User: The target is the fluoride-specific ion channel FluC from Arsenicicoccus.

Target sequence: MRLVDTLCLAVGAGLGSMVRYAVALRAPSREDLPRGAVATTAVNVTASLLIGMMLHWFVTGGLAQPLYALVGMGFAGSLGSWSPLAVGCAELVHRREWTLLATYLGGNVLGGVLAATLGWAVAGAA

Starting binder sequence: DNFHILAVTVKLKDELDDIPDDDDEGKEKMLHKIAITFIGLYFGSQDKEFLSDFHYVVFDYPHN

A model of the two together, with the target as the first chain:
């Protein structure tokens, strides 16, 4: 793996983490959900969609390898984070809010998988 | 980590590129293999992050 790919991945990762933090500061809160749950869901679904598209474009030759490292693995890979998801799920366990737990965890997992699948399909149709 | 996933993805793309352009079946099978492999690597890395933080919050806090 070339030095430029490693540098692009690092730069993308920094940018993705910054955007995730900015979204966490600005996202609306909901009283029935853990703090930051809306932000976490939004960035995880968005990151999954983006990474599905970038993967397909990269392997089919439509995206240069340094760009895949920057946008796909770096940016999108750092935009999503399951650490806030885990903290939120644990909070819901402590509250004994099982319906919200299932909805929050299931929404992020299924939302992520469906978004990645959709991203792959969209890239393939173009 | 993301460096490892990137390296594996690059290697798999190189394998796809080595399949003859007139072998459509081979190309399609390799594309599916790449998709499945990536999903496993990507979501597998998220499981480690999830389990570590979930364990801390659930078991290191007092519970009712």

Every structure and binding effect discussed here is computed, not measured. What does the binder mutant Leu31Arg/Gln46His do?

Advisor: Binder Leu31 only grazes target Val59, Thr60 and Trp120, while Gln46 rests against target Trp82. Predicted binding is about the same. The mutant has no reliable modelled pose, so its contacts are uncertain, and the starting design remains the current lead.

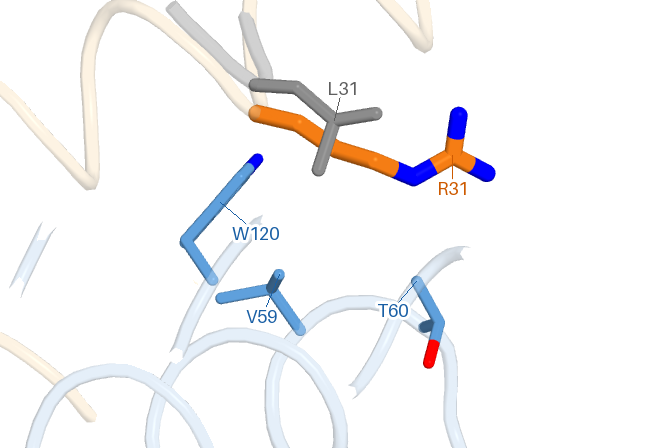
Leu31Arg near target Val59, Thr60 and Trp120, with the old side chain gray, the new one orange and target residues blue. Dashes in these pictures mark polar contacts in a single prediction; a bond that most other predictions lack is treated as absent in the text.

User: What about Leu6Arg/Phe43Trp?

Advisor: Leu6, in the binder's first helix, sits among target Met1, Tyr68, Ala69 and Met73. Phe43, in the second, touches target Trp82 and Val113. Predicted binding is weaker. This mutant cannot be placed with confidence either, though a charge in a largely nonpolar site or an oversized ring could be responsible.

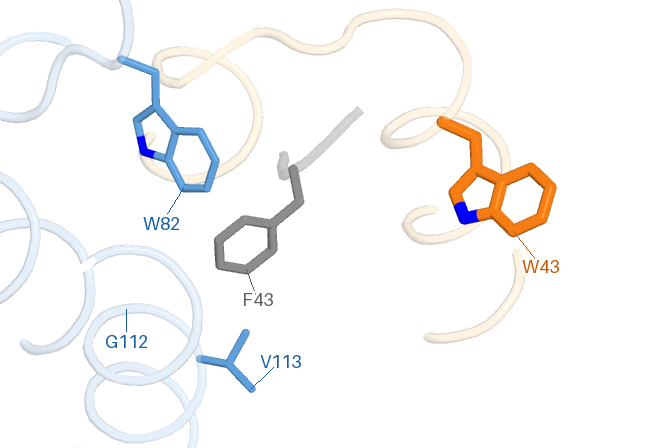
Phe43Trp laid onto the earlier design's pose, beside target Trp82, Gly112 and Val113.

User: And Leu6Phe/Asp47Phe?

Advisor: Leu6 occupies that same site, and Asp47, in the second helix, has no lasting target contact. Predicted binding is much stronger, making this the current lead. Phe6 keeps leucine's partners and adds target Asp5, Leu9 and Gln65. Phe47 meets target Trp82, and binder Phe43 now reaches target Ala116. Both new rings probably bury more surface, but their contributions cannot be separated.

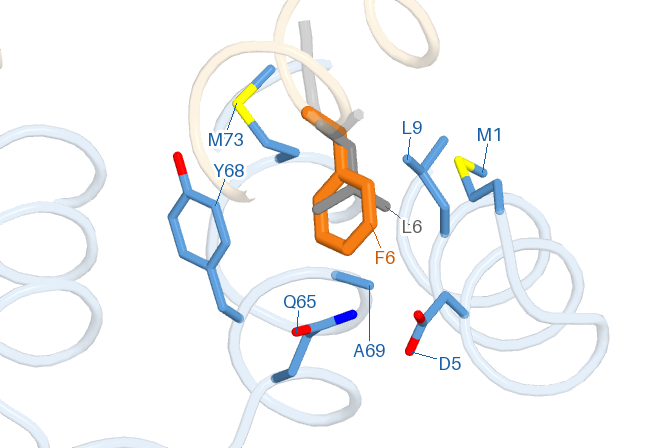
Leu6Phe among target Met1, Asp5, Leu9, Gln65, Tyr68, Ala69 and Met73.

User: How does Lys13Ser/Phe43Met compare?

Advisor: Lys13 lies against target Phe58 and Val59, and Phe43 against target Trp82, Gly112, Val113 and Ala116. The pair gives much weaker predicted binding. Ser13 keeps the same partners, while Met43 loses Ala116. The smaller side chains may cover these nonpolar patches less fully, outweighing a new hydrogen bond from binder Thr9 to target Tyr68.

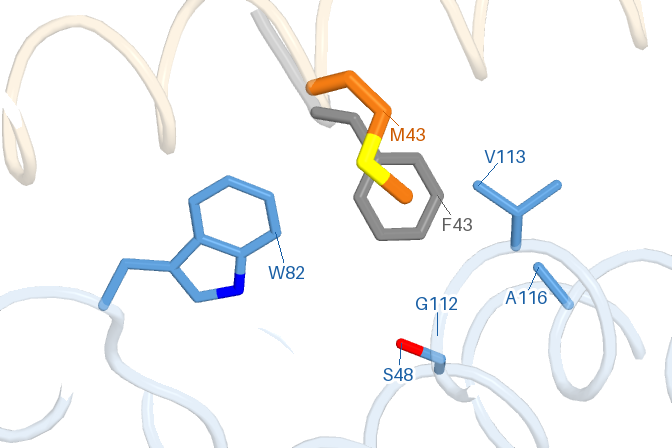
Phe43Met with target Trp82, Gly112, Val113 and Ala116.

User: What does Leu31Arg do alone?

Advisor: In the current lead, Leu31 touches target Trp120 from the second helix. Predicted binding hardly moves, so the mutation is not kept. Arginine also touches Trp120, perhaps because its carbon stem can stand in for leucine.

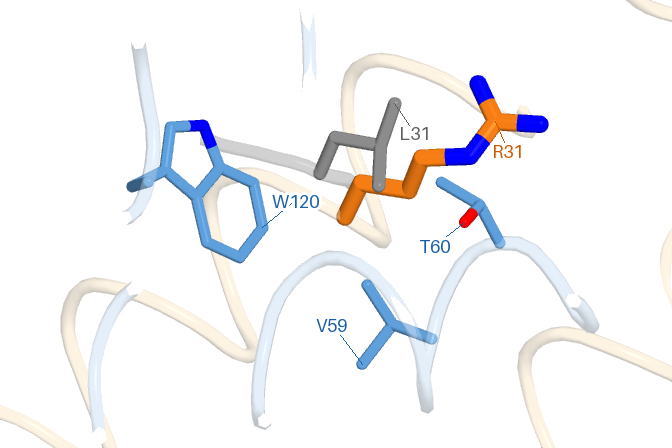
Leu31Arg beside target Val59, Thr60 and Trp120.

User: What about Phe38Thr?

Advisor: Phe38, in the second helix, contacts target Ile51, Leu55 and Met73. Predicted binding is stronger, and this becomes the current lead. Thr38 retains only Leu55, but binder Ile39 gains target Leu55 and Ala116, and binder Leu31 gains target Val59. Removing the bulky ring may let its neighbours settle closer.

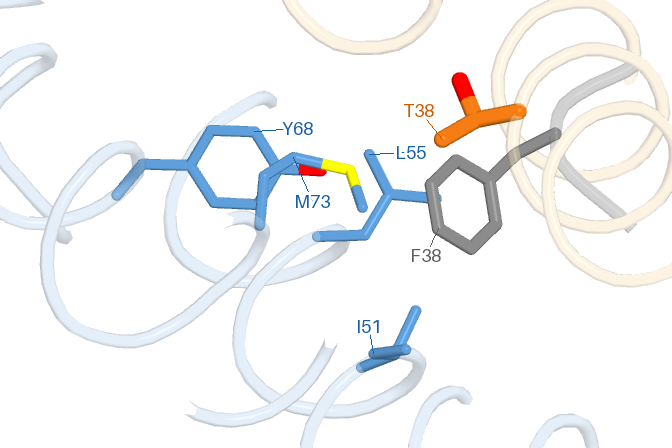
Phe38Thr with target Ile51, Leu55, Tyr68 and Met73.

User: And Gln46Phe?

Advisor: Gln46 lies against target Trp82 and, in the current lead, hydrogen-bonds to its backbone. The mutation makes predicted binding much weaker. Phe46 touches target Gly80 and Trp82, but its ring cannot form that bond. Losing the amide probably matters, even though binder Glu49 picks up a bond to the Trp82 backbone.

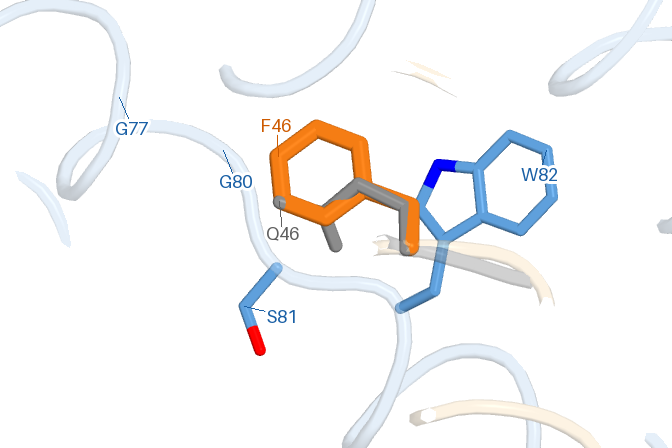
Gln46Phe near target Gly77, Gly80, Ser81 and Trp82.

User: What happens with Phe6Tyr/Tyr42Ala?

Advisor: Phe6 fills the pocket that includes target Leu9, Tyr68 and Met73, and Tyr42 contacts target Ile51 and Gly77. Predicted binding is far weaker. Tyr6 forms hydrogen bonds to target Asp5 and Gln65, while Ala42 has no stable contact. The cost could come from burying a hydroxyl, from the packing lost at position 42, or both.

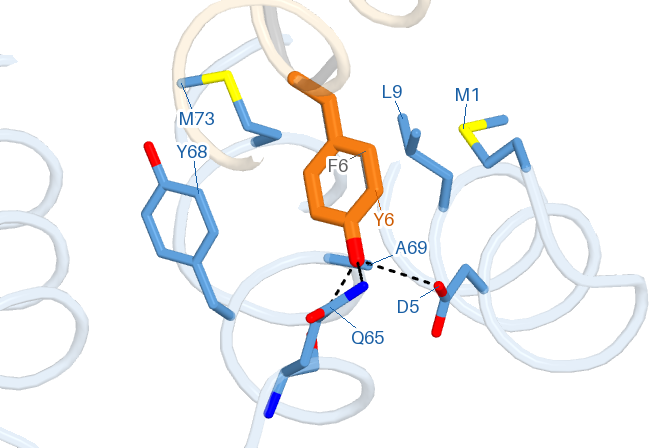
Phe6Tyr among target Asp5, Leu9, Gln65, Tyr68 and Met73.

User: How about Leu16Ile/Phe54Tyr?

Advisor: Leu16, in the first helix, touches target Val59. Phe54, in the second, covers target Cys89, Ala90 and Val93. Binding is predicted to be weaker. Ile16 scarcely reaches Val59, Tyr54 keeps only Ala90, and binder Val58 loses its own contact with Ala90. Both replacements seem to fit their nonpolar patches less closely.

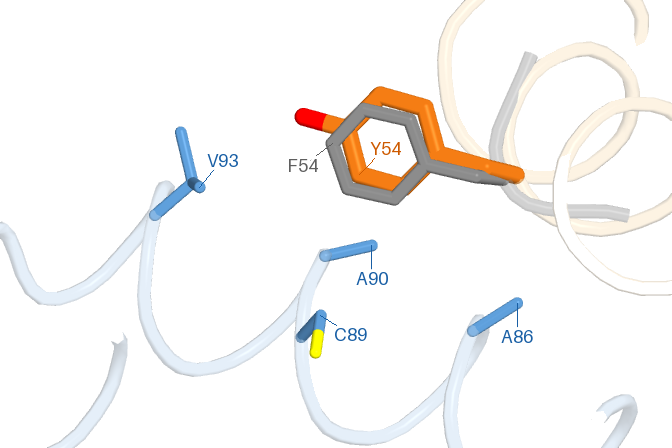
Phe54Tyr beside target Ala86, Cys89, Ala90 and Val93.

User: And Phe6Tyr/His63Asp?

Advisor: Phe6 sits in its pocket, whereas His63, in the binder's tail, makes no consistent target contact. Predicted binding comes out much weaker. Tyr6 again hydrogen-bonds to target Asp5 and Gln65, and Asp63 stays unengaged. With both Tyr6 mutants faring poorly, the hydroxyl is the likelier cause, though it is never tested alone. Its new bonds may not repay the cost of shedding water.

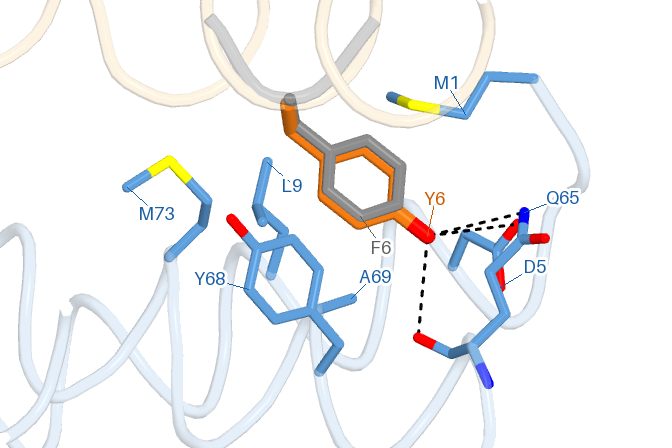
Phe6Tyr with target Met1, Asp5, Gln65, Tyr68 and Ala69.

User: What does Thr9Val/Val57Tyr do?

Advisor: Thr9, in the first helix, touches target Phe58, and Val57, late in the second, touches target Ala90. Predicted binding is stronger, so both mutations join the current lead. Val9 contacts target Leu55, Phe58 and Tyr68. Tyr57 lies on target Val87, with a backbone hydrogen bond to target His94. Trading threonine's hydroxyl for a methyl plausibly suits its greasy surroundings, but either mutation could supply the gain.

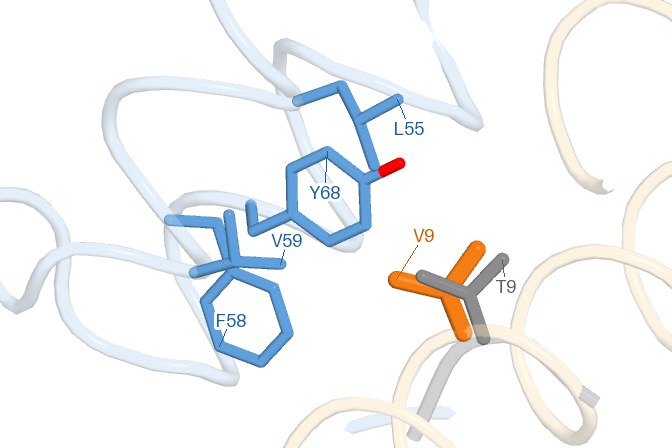
Thr9Val among target Leu55, Phe58, Val59 and Tyr68.

User: What about Phe6Trp/Gln46Met?

Advisor: Phe6 reaches target Leu9 within its pocket, and Gln46 bonds to the backbone of target Trp82. The result is weaker predicted binding. Trp6 loses Leu9, and Met46 touches Trp82 without the bond. Binder Asn2 also loses its hydrogen bond to the backbone of target Met73. The larger ring may displace the start of the first helix, and the missing amide may add to the cost.

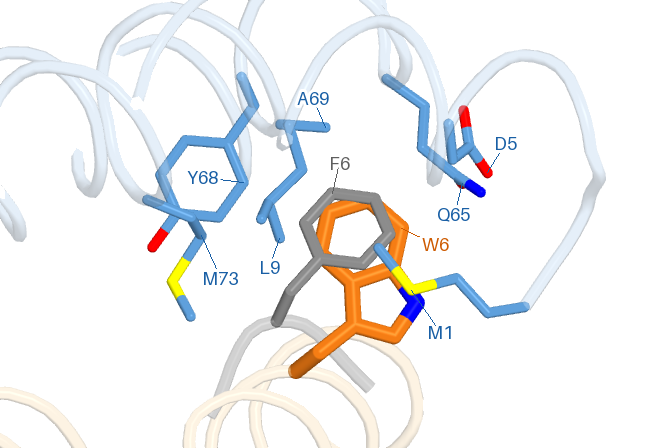
Phe6Trp among target Met1, Leu9, Tyr68 and Met73.

User: How does Leu31Arg behave in this background?

Advisor: Leu31 still rests on target Trp120. Predicted binding is essentially unchanged, and the current lead stays. Arg31 touches target Val59 and Trp120, while binder Val9 and Ile34 lose target Leu55. The position seems peripheral enough to tolerate a charge.

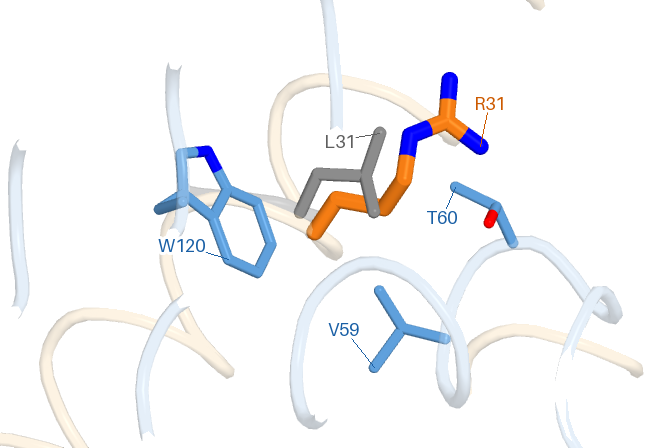
Leu31Arg with target Val59, Thr60 and Trp120.

User: And Val9Phe/Ala35Val?

Advisor: Val9 nestles among target Leu55, Phe58 and Tyr68, and Ala35, in the second helix, faces target Trp120. Predicted binding is much weaker. No dependable pose emerges, so contacts cannot explain this, but both mutations add bulk where there may be little room.

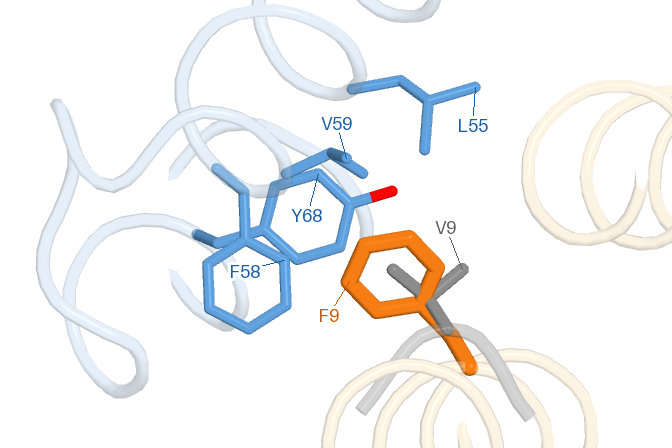
Val9Phe near target Leu55, Phe58, Val59 and Tyr68.

User: What happens with Leu16Phe/Phe50Ile?

Advisor: Leu16 touches target Val59, while Phe50, in the second helix, spans target Trp82, Leu85, Ala86, Cys89 and Leu105. Much weaker binding is predicted. Phe16 keeps Val59, but Ile50 falls short of Cys89 and Leu105. That lost reach is a likely cause, although Phe16 may contribute.

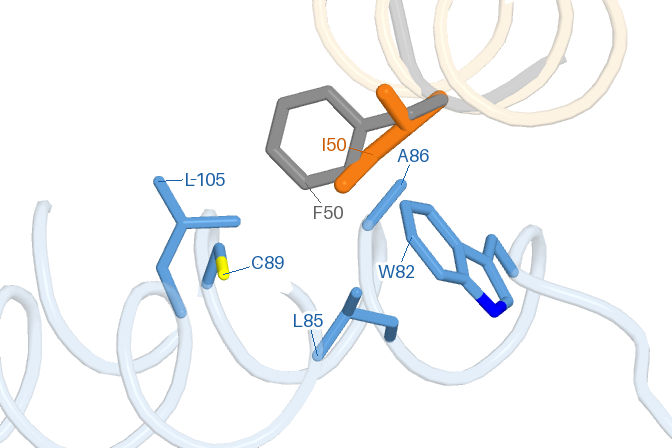
Phe50Ile with target Trp82, Leu85, Ala86, Cys89 and Leu105.

User: How about Asn64Asp?

Advisor: Asn64, at the tip of the binder's tail, touches target His94. Predicted binding stays about level, and the mutation is not carried forward. Asp64 loses the contact while binder His63 takes it up, which suggests an adaptable tail.

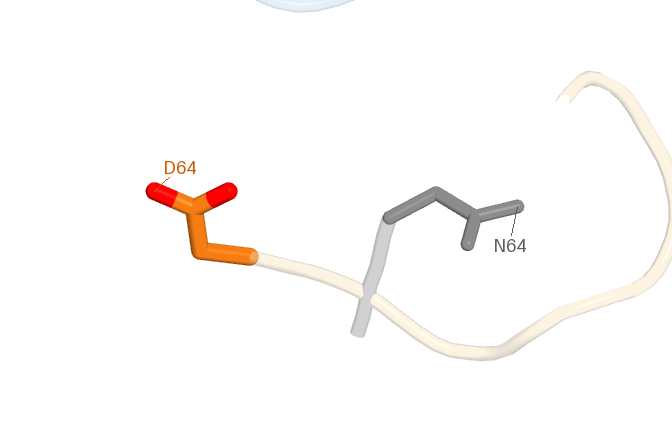
Asn64Asp, with the old binder laid onto the new pose and no target residue near enough to draw.

User: And Asp53Asn?

Advisor: Asp53, in the second helix, hydrogen-bonds to target Ser83. There is no appreciable change in predicted binding, so aspartate stays. Asn53 makes the same bond, suggesting that the negative charge is dispensable.

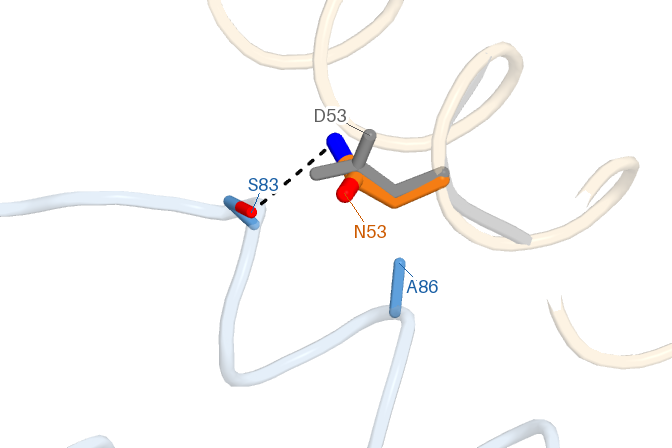
Asp53Asn beside target Ser83 and Ala86.

User: What does Lys13Tyr/Tyr57Ala do?

Advisor: Lys13 lies along target Phe58 and Val59. Tyr57 covers target Val87 and has a backbone hydrogen bond to target His94. Predicted binding is weaker. Tyr13 keeps lysine's partners, and Ala57 keeps the bond but loses Val87. The missing packing may explain it, though neither mutation is isolated.

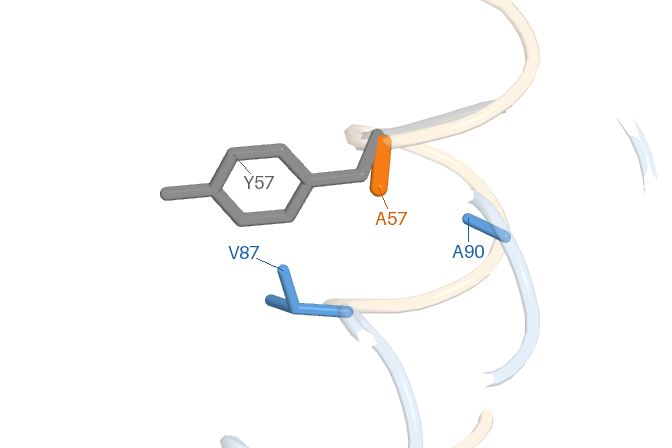
Tyr57Ala near target Val87 and Ala90.

User: Which design ranks highest, and what does this target want from a binder?

Advisor: The best carries Leu6Phe/Thr9Val/Phe38Thr/Asp47Phe/Val57Tyr. Its predicted binding is much stronger than the starting design's, and its interface is modelled with confidence.

Its sequence is: DNFHIFAVVVKLKDELDDIPDDDDEGKEKMLHKIAITTIGLYFGSQFKEFLSDFHYYVFDYPHN

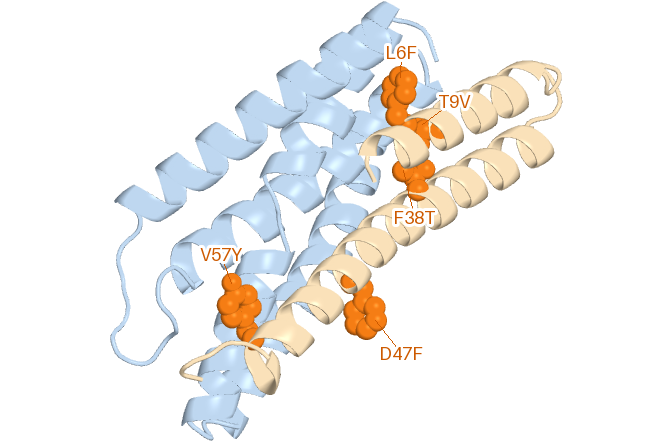
The whole final complex, with the target pale blue, the binder pale orange and side chains that differ from the start as orange spheres.

The predictions favor two helices with a largely nonpolar face, each side chain sized to its site. On the first, they favor Phe6 in the pocket around target Leu9, Tyr68 and Met73, and a compact Val9 against target Phe58, with binder Lys13 and Leu16 covering target Val59.

On the second, they favor a small residue such as threonine at 38, phenylalanines at 43, 47 and 50 around target Trp82, and aromatic rings at 54 and 57 along the target helix from Val87 to Val93. Polar partners have a place too: glutamine at 46 for the backbone of target Trp82, and aspartate or asparagine at 53 for target Ser83. Binder positions 31 and 64 tolerate the charges tried.

The clearest things to avoid are phenylalanine at 38 or 46. Paired mutations also argue, less directly, against arginine, tyrosine or tryptophan at 6, extra bulk at 9 and 35, and replacing the rings at 42, 43, 50, 54 and 57. In these predictions, a larger side chain or an extra hydrogen bond is no guarantee of stronger binding.